How do you grip a helical surface where leucine, methionine and phenylalanine sit among lysine, arginine and glutamate? The greasy side chains favor burial, while their charged neighbors pay a price for losing water. That is the problem this MADF domain-containing protein poses for a nanobody.

Here is the target: MFYKEDEDGNLLDDISESKELDKEIISIVRANRFLYNKNEKLYSNTQMKRLAWTTIGENLSKKKTGVEVEHRFAQLRQRFVKERKKVIQSQGRSGAGASHQIYTPQWDLYNDLMFLADTIKHRK

And here is the starting nanobody: QVQLQESGGGLVQAGGSLRLSCAVSGITFSDAGVYWYRQAPGKQRELVAIILVKDFANYADSAKGRFTISRDNTKNTVYLQMDNLKPEDTAVYYCNAGGVYGSYWGQGTQVTVSS

A model of the two together, with the target as the first chain:
């Protein structure tokens, strides 16, 4: 997978422009289920998905390649999976009626990515 | 039930133009992406053009610069305008709709481009 770094190797996702761009990507992917939902017949259609990622990149407020957009969404999904796991694990504890025993994600994009929750297998 | 009906195919001379239509019913039209494919005799079905949910459009390399996909929400119809047609564009053209309602296909419309 390809990703974008500055001259020092830092990911560009820490700036305000990157956060707004991430919200644009998330909104478009959410509307086009075959990009994330394995139950969609087009999910395994490599040509269609490549063209769709390219199309998203061309329509962002700051243009990106399809490879860059797909890679960035994969990073967002990975972080969501980790945050979601913390939430689920905190909910399974006996006595969780105390107000602060449930993990609350501090990541601004967590709720924007909740449409992925049903696509994630919870193991072990 | 979800239905797709292609129309607008026919016989045209090389260099000519056709406009294909894909009428969609049985779903909320704005919630569906629509995709044009084509299949020539003896070949596999290939992607031609897409219009995603939120109306972002793009094209396979063979169609770029010559074909234009568009959507008319008042008629629940997607169009494929095909200009500067070539004999290699001869195929059955299919529309496919996907999104929250699954994936659906039309029966196809024949396009024949004579040299």
């Amino acid at each position: 997978m390809f990703y974008k770094e500055d001259e020092d190797g830092n990911l560009l996702d820490d700036i305000s422009e990157s956060k707004e761009l991430d919200k644009e990507i998330i909104s478009i992917v959410r509307a086009n289920r075959f990009l994330y939902n394995k139950n969609e017949k087009l999910y395994s259609n490599t040509q269609m998905k490549r063209l769709a990622w390219t199309t998203i990149g061309e329509n962002l407020s700051k243009k990106k390649t399809g490879v860059e957009v797909e890679h960035r969404f994969a990073q967002l999904r990975q972080r969501f999976v980790k945050e979601r796991k913390k939430v689920i694990q905190s909910q399974g504890r006996s006595g969780a009626g105390a107000s602060h025993q449930i993990y609350t994600p501090q990541w601004d994009l967590y709720n924007d990515l909740m449409f992925l929750a049903d696509t994630i297998k919870h193991r072990k | 039930q979800v239905q797709l009906q292609e129309s607008g195919g026919g016989l045209v001379q090389a260099g000519g133009s056709l406009r294909l239509s894909c009428a969609v019913s049985g779903i909320t039209f704005s919630d569906a992406g629509v995709y044009w494919y084509r299949q020539a005799p003896g070949k596999q079905r290939e992607l031609v053009a897409i219009i995603l949910v939120k109306d972002f459009a793009n094209y396979a390399d063979s169609a770029k610069g010559r074909f234009t996909i568009s959507r008319d929400n008042t008629k629940n119809t997607v169009y494929l305008q095909m200009d500067n047609l070539k004999p290699e564009d001869t195929a059955v053209y299919y529309c496919n709709a996907g999104g929250v309602y699954g994936s659906y296909w039309g029966q196809g419309t024949q396009v024949t481009v004579s040299s």

Every structure and outcome here comes from computational assessment of the interface, with nothing measured by experiment. Numbering runs sequentially along each chain, without an antibody scheme. Substitutions are always in the binder, and each round builds on the best design so far, the template.

In round one, we have I50->V in CDR2, and predicted affinity decreases sharply. The isoleucine rests against the target's helical M48, L51 and A52. With valine, the binder cannot be placed reliably, so we have no new contacts to trust. One methyl group may be needed to fill that hydrophobic patch.

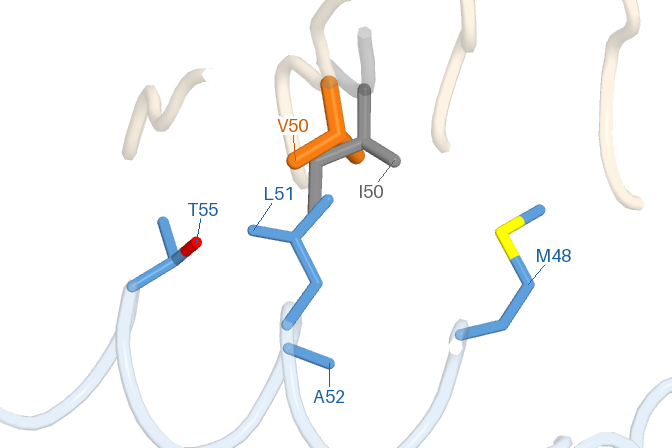
I50->V, with the old side chain in gray, the new one in orange, and target M48, L51, A52 and T55 in blue. Dashes in these pictures mark polar contacts in a single prediction; some don't hold up in repeat predictions, and the text doesn't count them.

Round two, A57->V + G102->L, is predicted to weaken binding. CDR2 position 57 only grazes target T55 either way, while the CDR3 leucine brushes target R33 as well as E40. Its loop neighbors gain hydrogen bonds to those two residues, but binder V100 loses its packing against R33. Extra hydrogen bonds, then, guarantee nothing.

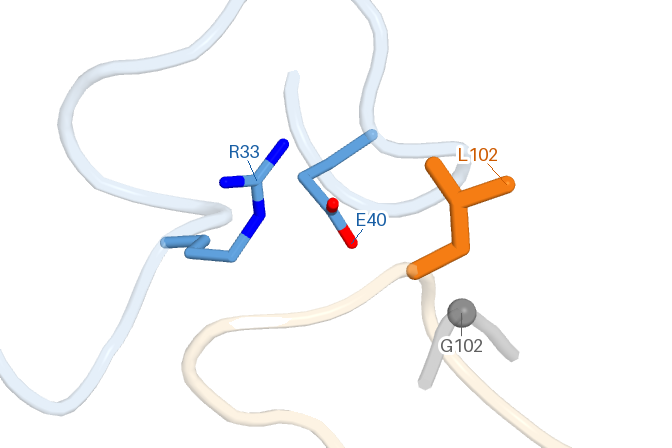
G102->L beside target R33 and E40.

With Y35->R + L52->F + N96->D in round three, the modelled interface deteriorates badly. In the template, CDR1's Y35 lies against target L42 and M48, CDR2's L52 meets target N32, F34 and T55, and CDR3's N96 skims target L42. The variant has no dependable placement. New charges near greasy residues could be responsible, as could the added ring.

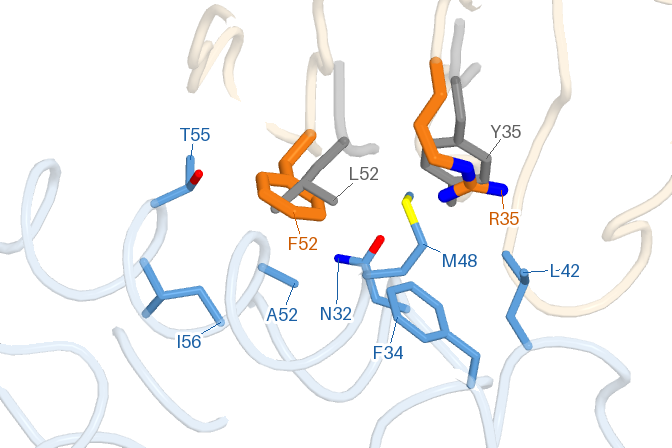
L52->F + Y35->R among target residues including N32, F34, L42 and M48.

Round four brings L52->S + F56->N, and predicted affinity decreases steeply. Binder F56 normally covers target I28 and N59, so two hydrophobic CDR2 contacts turn small and polar at once. Lost nonpolar surface may explain why no convincing complex forms.

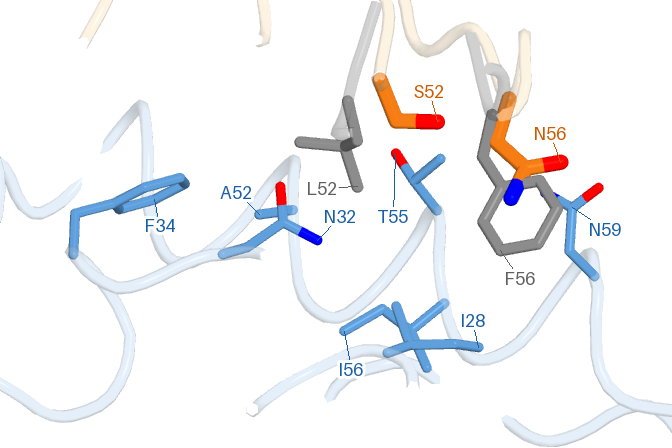
L52->S + F56->N laid onto the template's pose, near target I28, N32, F34 and N59.

In round five, Y35->F + I50->V + F56->R is predicted to weaken binding greatly. All three original residues lie against the target, and their replacements leave the pose uncertain. Valine at 50 is damaging alone, so we learn little about the tyrosine's hydroxyl.

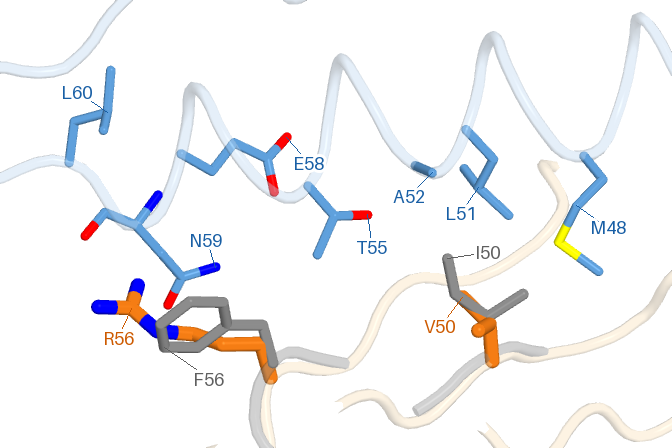
F56->R + I50->V laid onto the template's pose, near target M48, L51, E58 and N59.

Round six is L52->W alone, and the modelled interface deteriorates severely. No trustworthy pose emerges, but a reasonable inference is that the rigid indole is too large for leucine's place among target N32, F34 and T55.

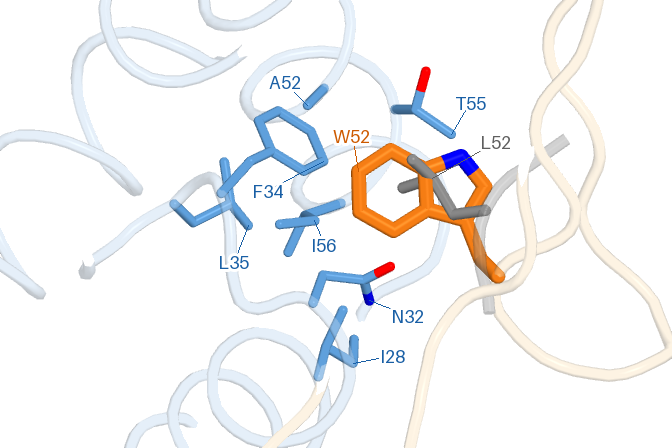
L52->W with target residues including N32, F34 and T55.

For F56->P + G99->A, round seven, predicted affinity decreases markedly and the binder's position is unresolved. Proline removes the ring that meets target I28 and N59, while CDR3's G99 has only glancing contact with target E40 to lose. Both substitutions also restrict the backbone, so either could distort its loop.

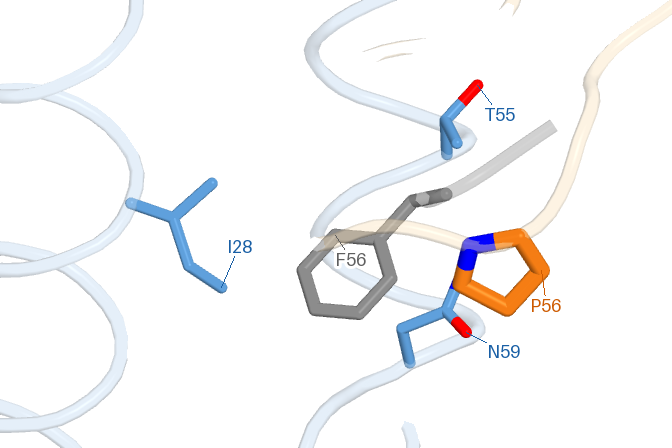
F56->P laid onto the template's pose, beside target I28, T55 and N59.

Round eight, N58->Y, is predicted to weaken binding substantially. This CDR2 asparagine lies against target L51 and T55 and hydrogen bonds to T55 and E58. Tyrosine yields no credible pose; presumably its ring cannot reproduce that compact polar fit.

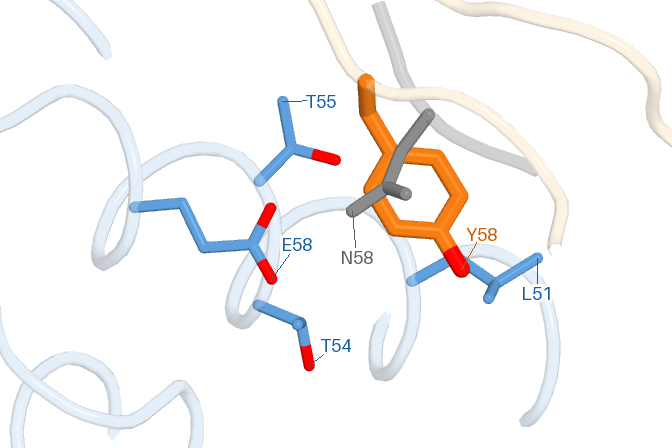
N58->Y facing target L51, T54, T55 and E58.

In round nine we see G102->A, and predicted affinity decreases. Alanine adds a faint touch on target R33 to the one on E40, and binder I50 picks up target T55. These contacts don't explain the loss.

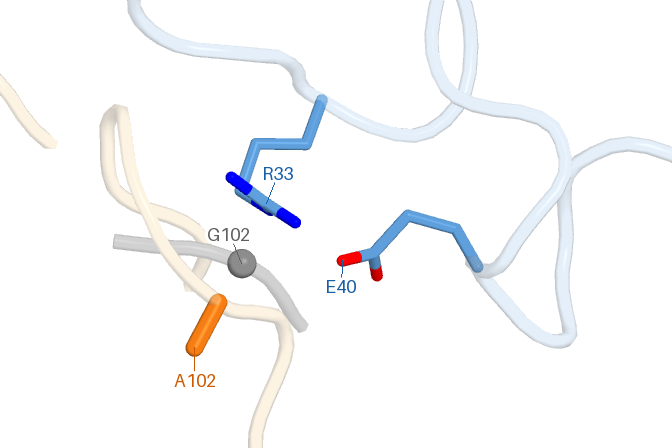
G102->A near target R33 and E40, with the old binder laid onto the new pose.

Round ten isolates F56->R, and the modelled interface deteriorates drastically, leaving no reliable arrangement. A flexible, charged side chain is probably a poor replacement for the ring covering target I28.

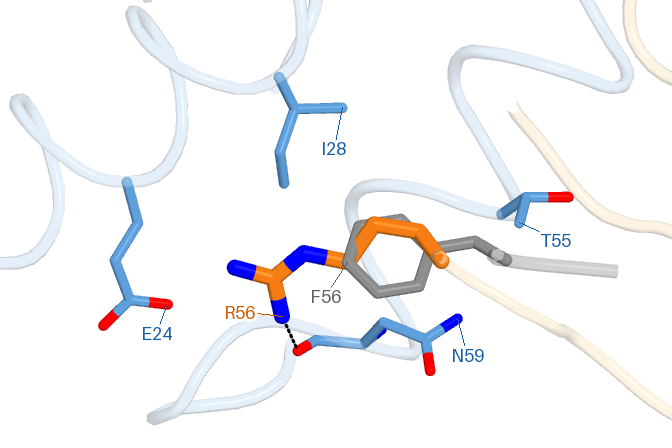
F56->R with target E24, I28, T55 and N59.

With N58->S in round eleven, predicted affinity decreases heavily, and the pose is again unsettled. Serine is polar but may be too short to span target T55 and E58. Taken with tyrosine, it suggests that this position is sensitive to size and geometry.

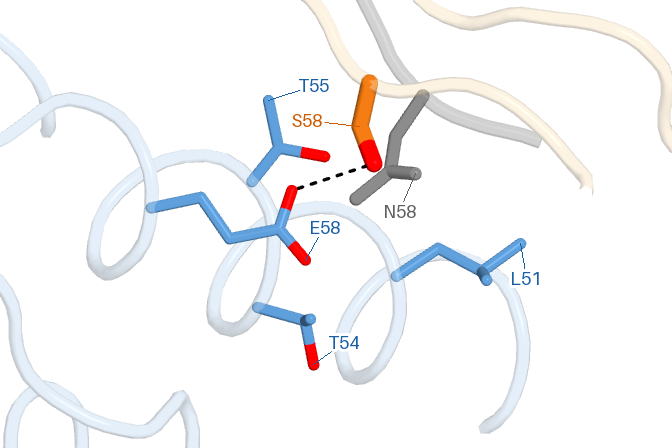
N58->S facing target L51, T54, T55 and E58.

Round twelve combines I50->T + A57->P + N96->F and is predicted to weaken binding severely. Threonine brings a hydroxyl to the position facing target M48, L51 and A52, while the other two sites make only marginal contact in the template. Without a believable complex or separate variants, we cannot divide the blame.

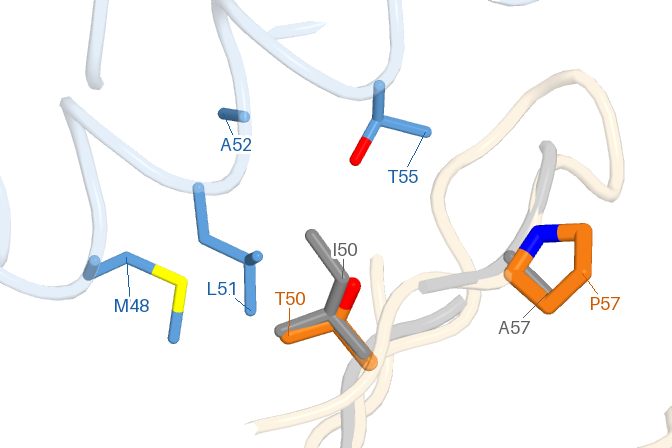
I50->T + A57->P laid onto the template's pose, near target M48, L51, A52 and T55.

Round thirteen is K54->G, and predicted affinity increases. The CDR2 lysine hydrogen bonds to target S27, whereas glycine makes no lasting contact, so the contacts offer no explanation. Perhaps glycine eases the loop's turn. This variant becomes the template.

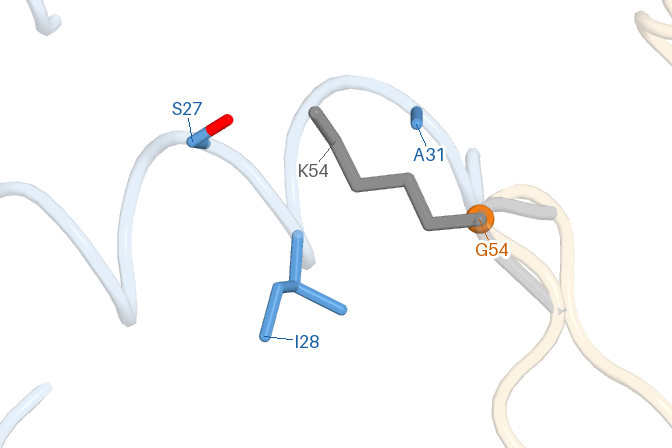
K54->G beside target S27, I28 and A31.

In round fourteen, with V100->R + G102->R, the modelled interface improves. Position 100 trades packing on target R33 for A31, despite approaching the like charge of target R30. Arginine 102 only brushes target R33 and E40. The cause of the gain is unclear, and both substitutions carry forward.

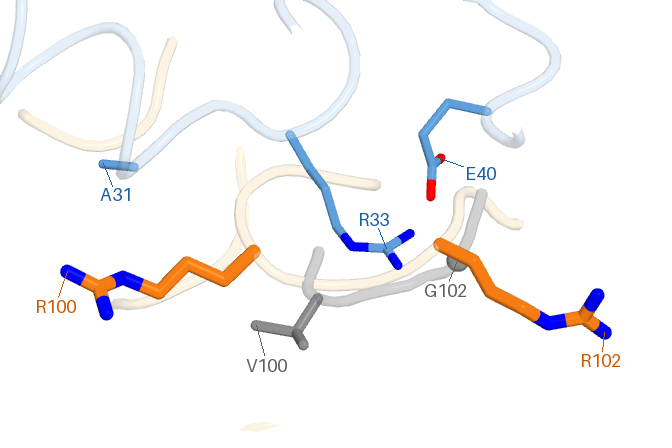
V100->R + G102->R near target A31, R33 and E40, with the old binder laid onto the new pose.

Round fifteen, G33->Q + Y101->R + R102->G, is predicted to strengthen binding. In CDR1, glutamine reaches target F34, where glycine has no steady partner. The light contacts of positions 101 and 102 move from target R33 and E40 to K41, with 102 also skimming L42.

The whole pose shifts, too. Binder Y35 exchanges target L42 for L51, and framework L47 leaves target Q47 and M48. The backbone of binder A57 gains a hydrogen bond to target N59, and binder N58 settles against target E58. The benefit may come from this reseating, and no single substitution can claim it. All three enter the template.

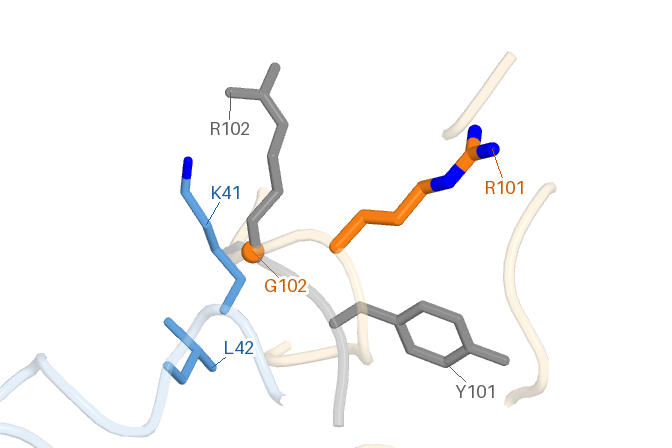
Y101->R + R102->G near target K41 and L42, with the old binder laid onto the new pose.

Round sixteen gives us R100->K + S103->R, and predicted affinity is essentially unchanged. Lysine keeps the contact with target E40 and the backbone hydrogen bond with K41, shedding both packing and likely repulsion at R33. Position 103 adds target L42 to M48. Binder D31 gains a salt bridge to target R33, and binder Q33 a hydrogen bond to target N32. These changes bring no clear net benefit, so the template stays.

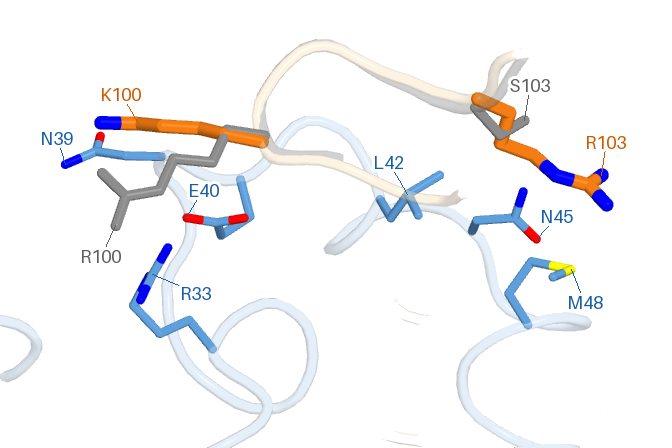
R100->K + S103->R among target residues including R33, E40, L42 and M48.

Our best design is therefore that of round fifteen, carrying G33->Q + K54->G + V100->R + Y101->R, with position 102 back at glycine. Its interface is confidently modelled, and its predicted affinity is far above that of the start.

Here is its sequence: QVQLQESGGGLVQAGGSLRLSCAVSGITFSDAQVYWYRQAPGKQRELVAIILVGDFANYADSAKGRFTISRDNTKNTVYLQMDNLKPEDTAVYYCNAGGRRGSYWGQGTQVTVSS

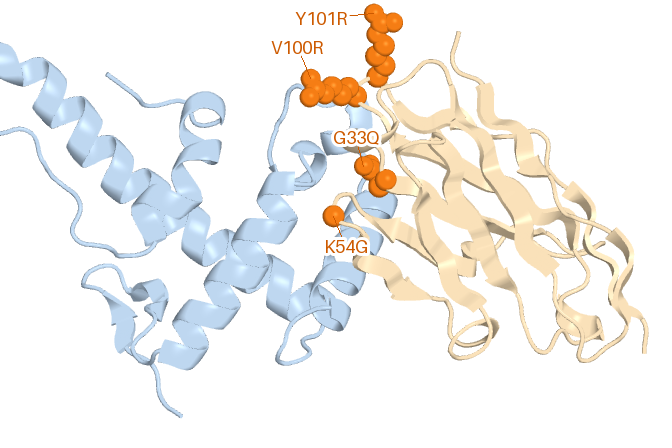
The final complex, with the target in pale blue, the binder in pale orange, and side chains that differ from the start as orange spheres.

So what does this target want? The predictions favor a closely fitted CDR2: isoleucine at 50 against target L51 and T55, leucine at 52 against N32, A52 and T55, phenylalanine at 56 over I28 and N59, and asparagine at 58 beside T55 and E58. Binder V53 and A57 supply backbone hydrogen bonds, and glycine is preferred to lysine at 54.

Around that core, the favored design places Y35 on target M48 and L51, Q33 on target F34, and a long basic residue at 100 with its backbone bonded to target K41, although none of these is tested alone. At 102, glycine is preferred to alanine. Above all, the predictions argue against shortening 50, putting tryptophan at 52, replacing the ring at 56 with a charge, or resizing 58. They leave more room to explore in CDR3, along the charged rim of the site.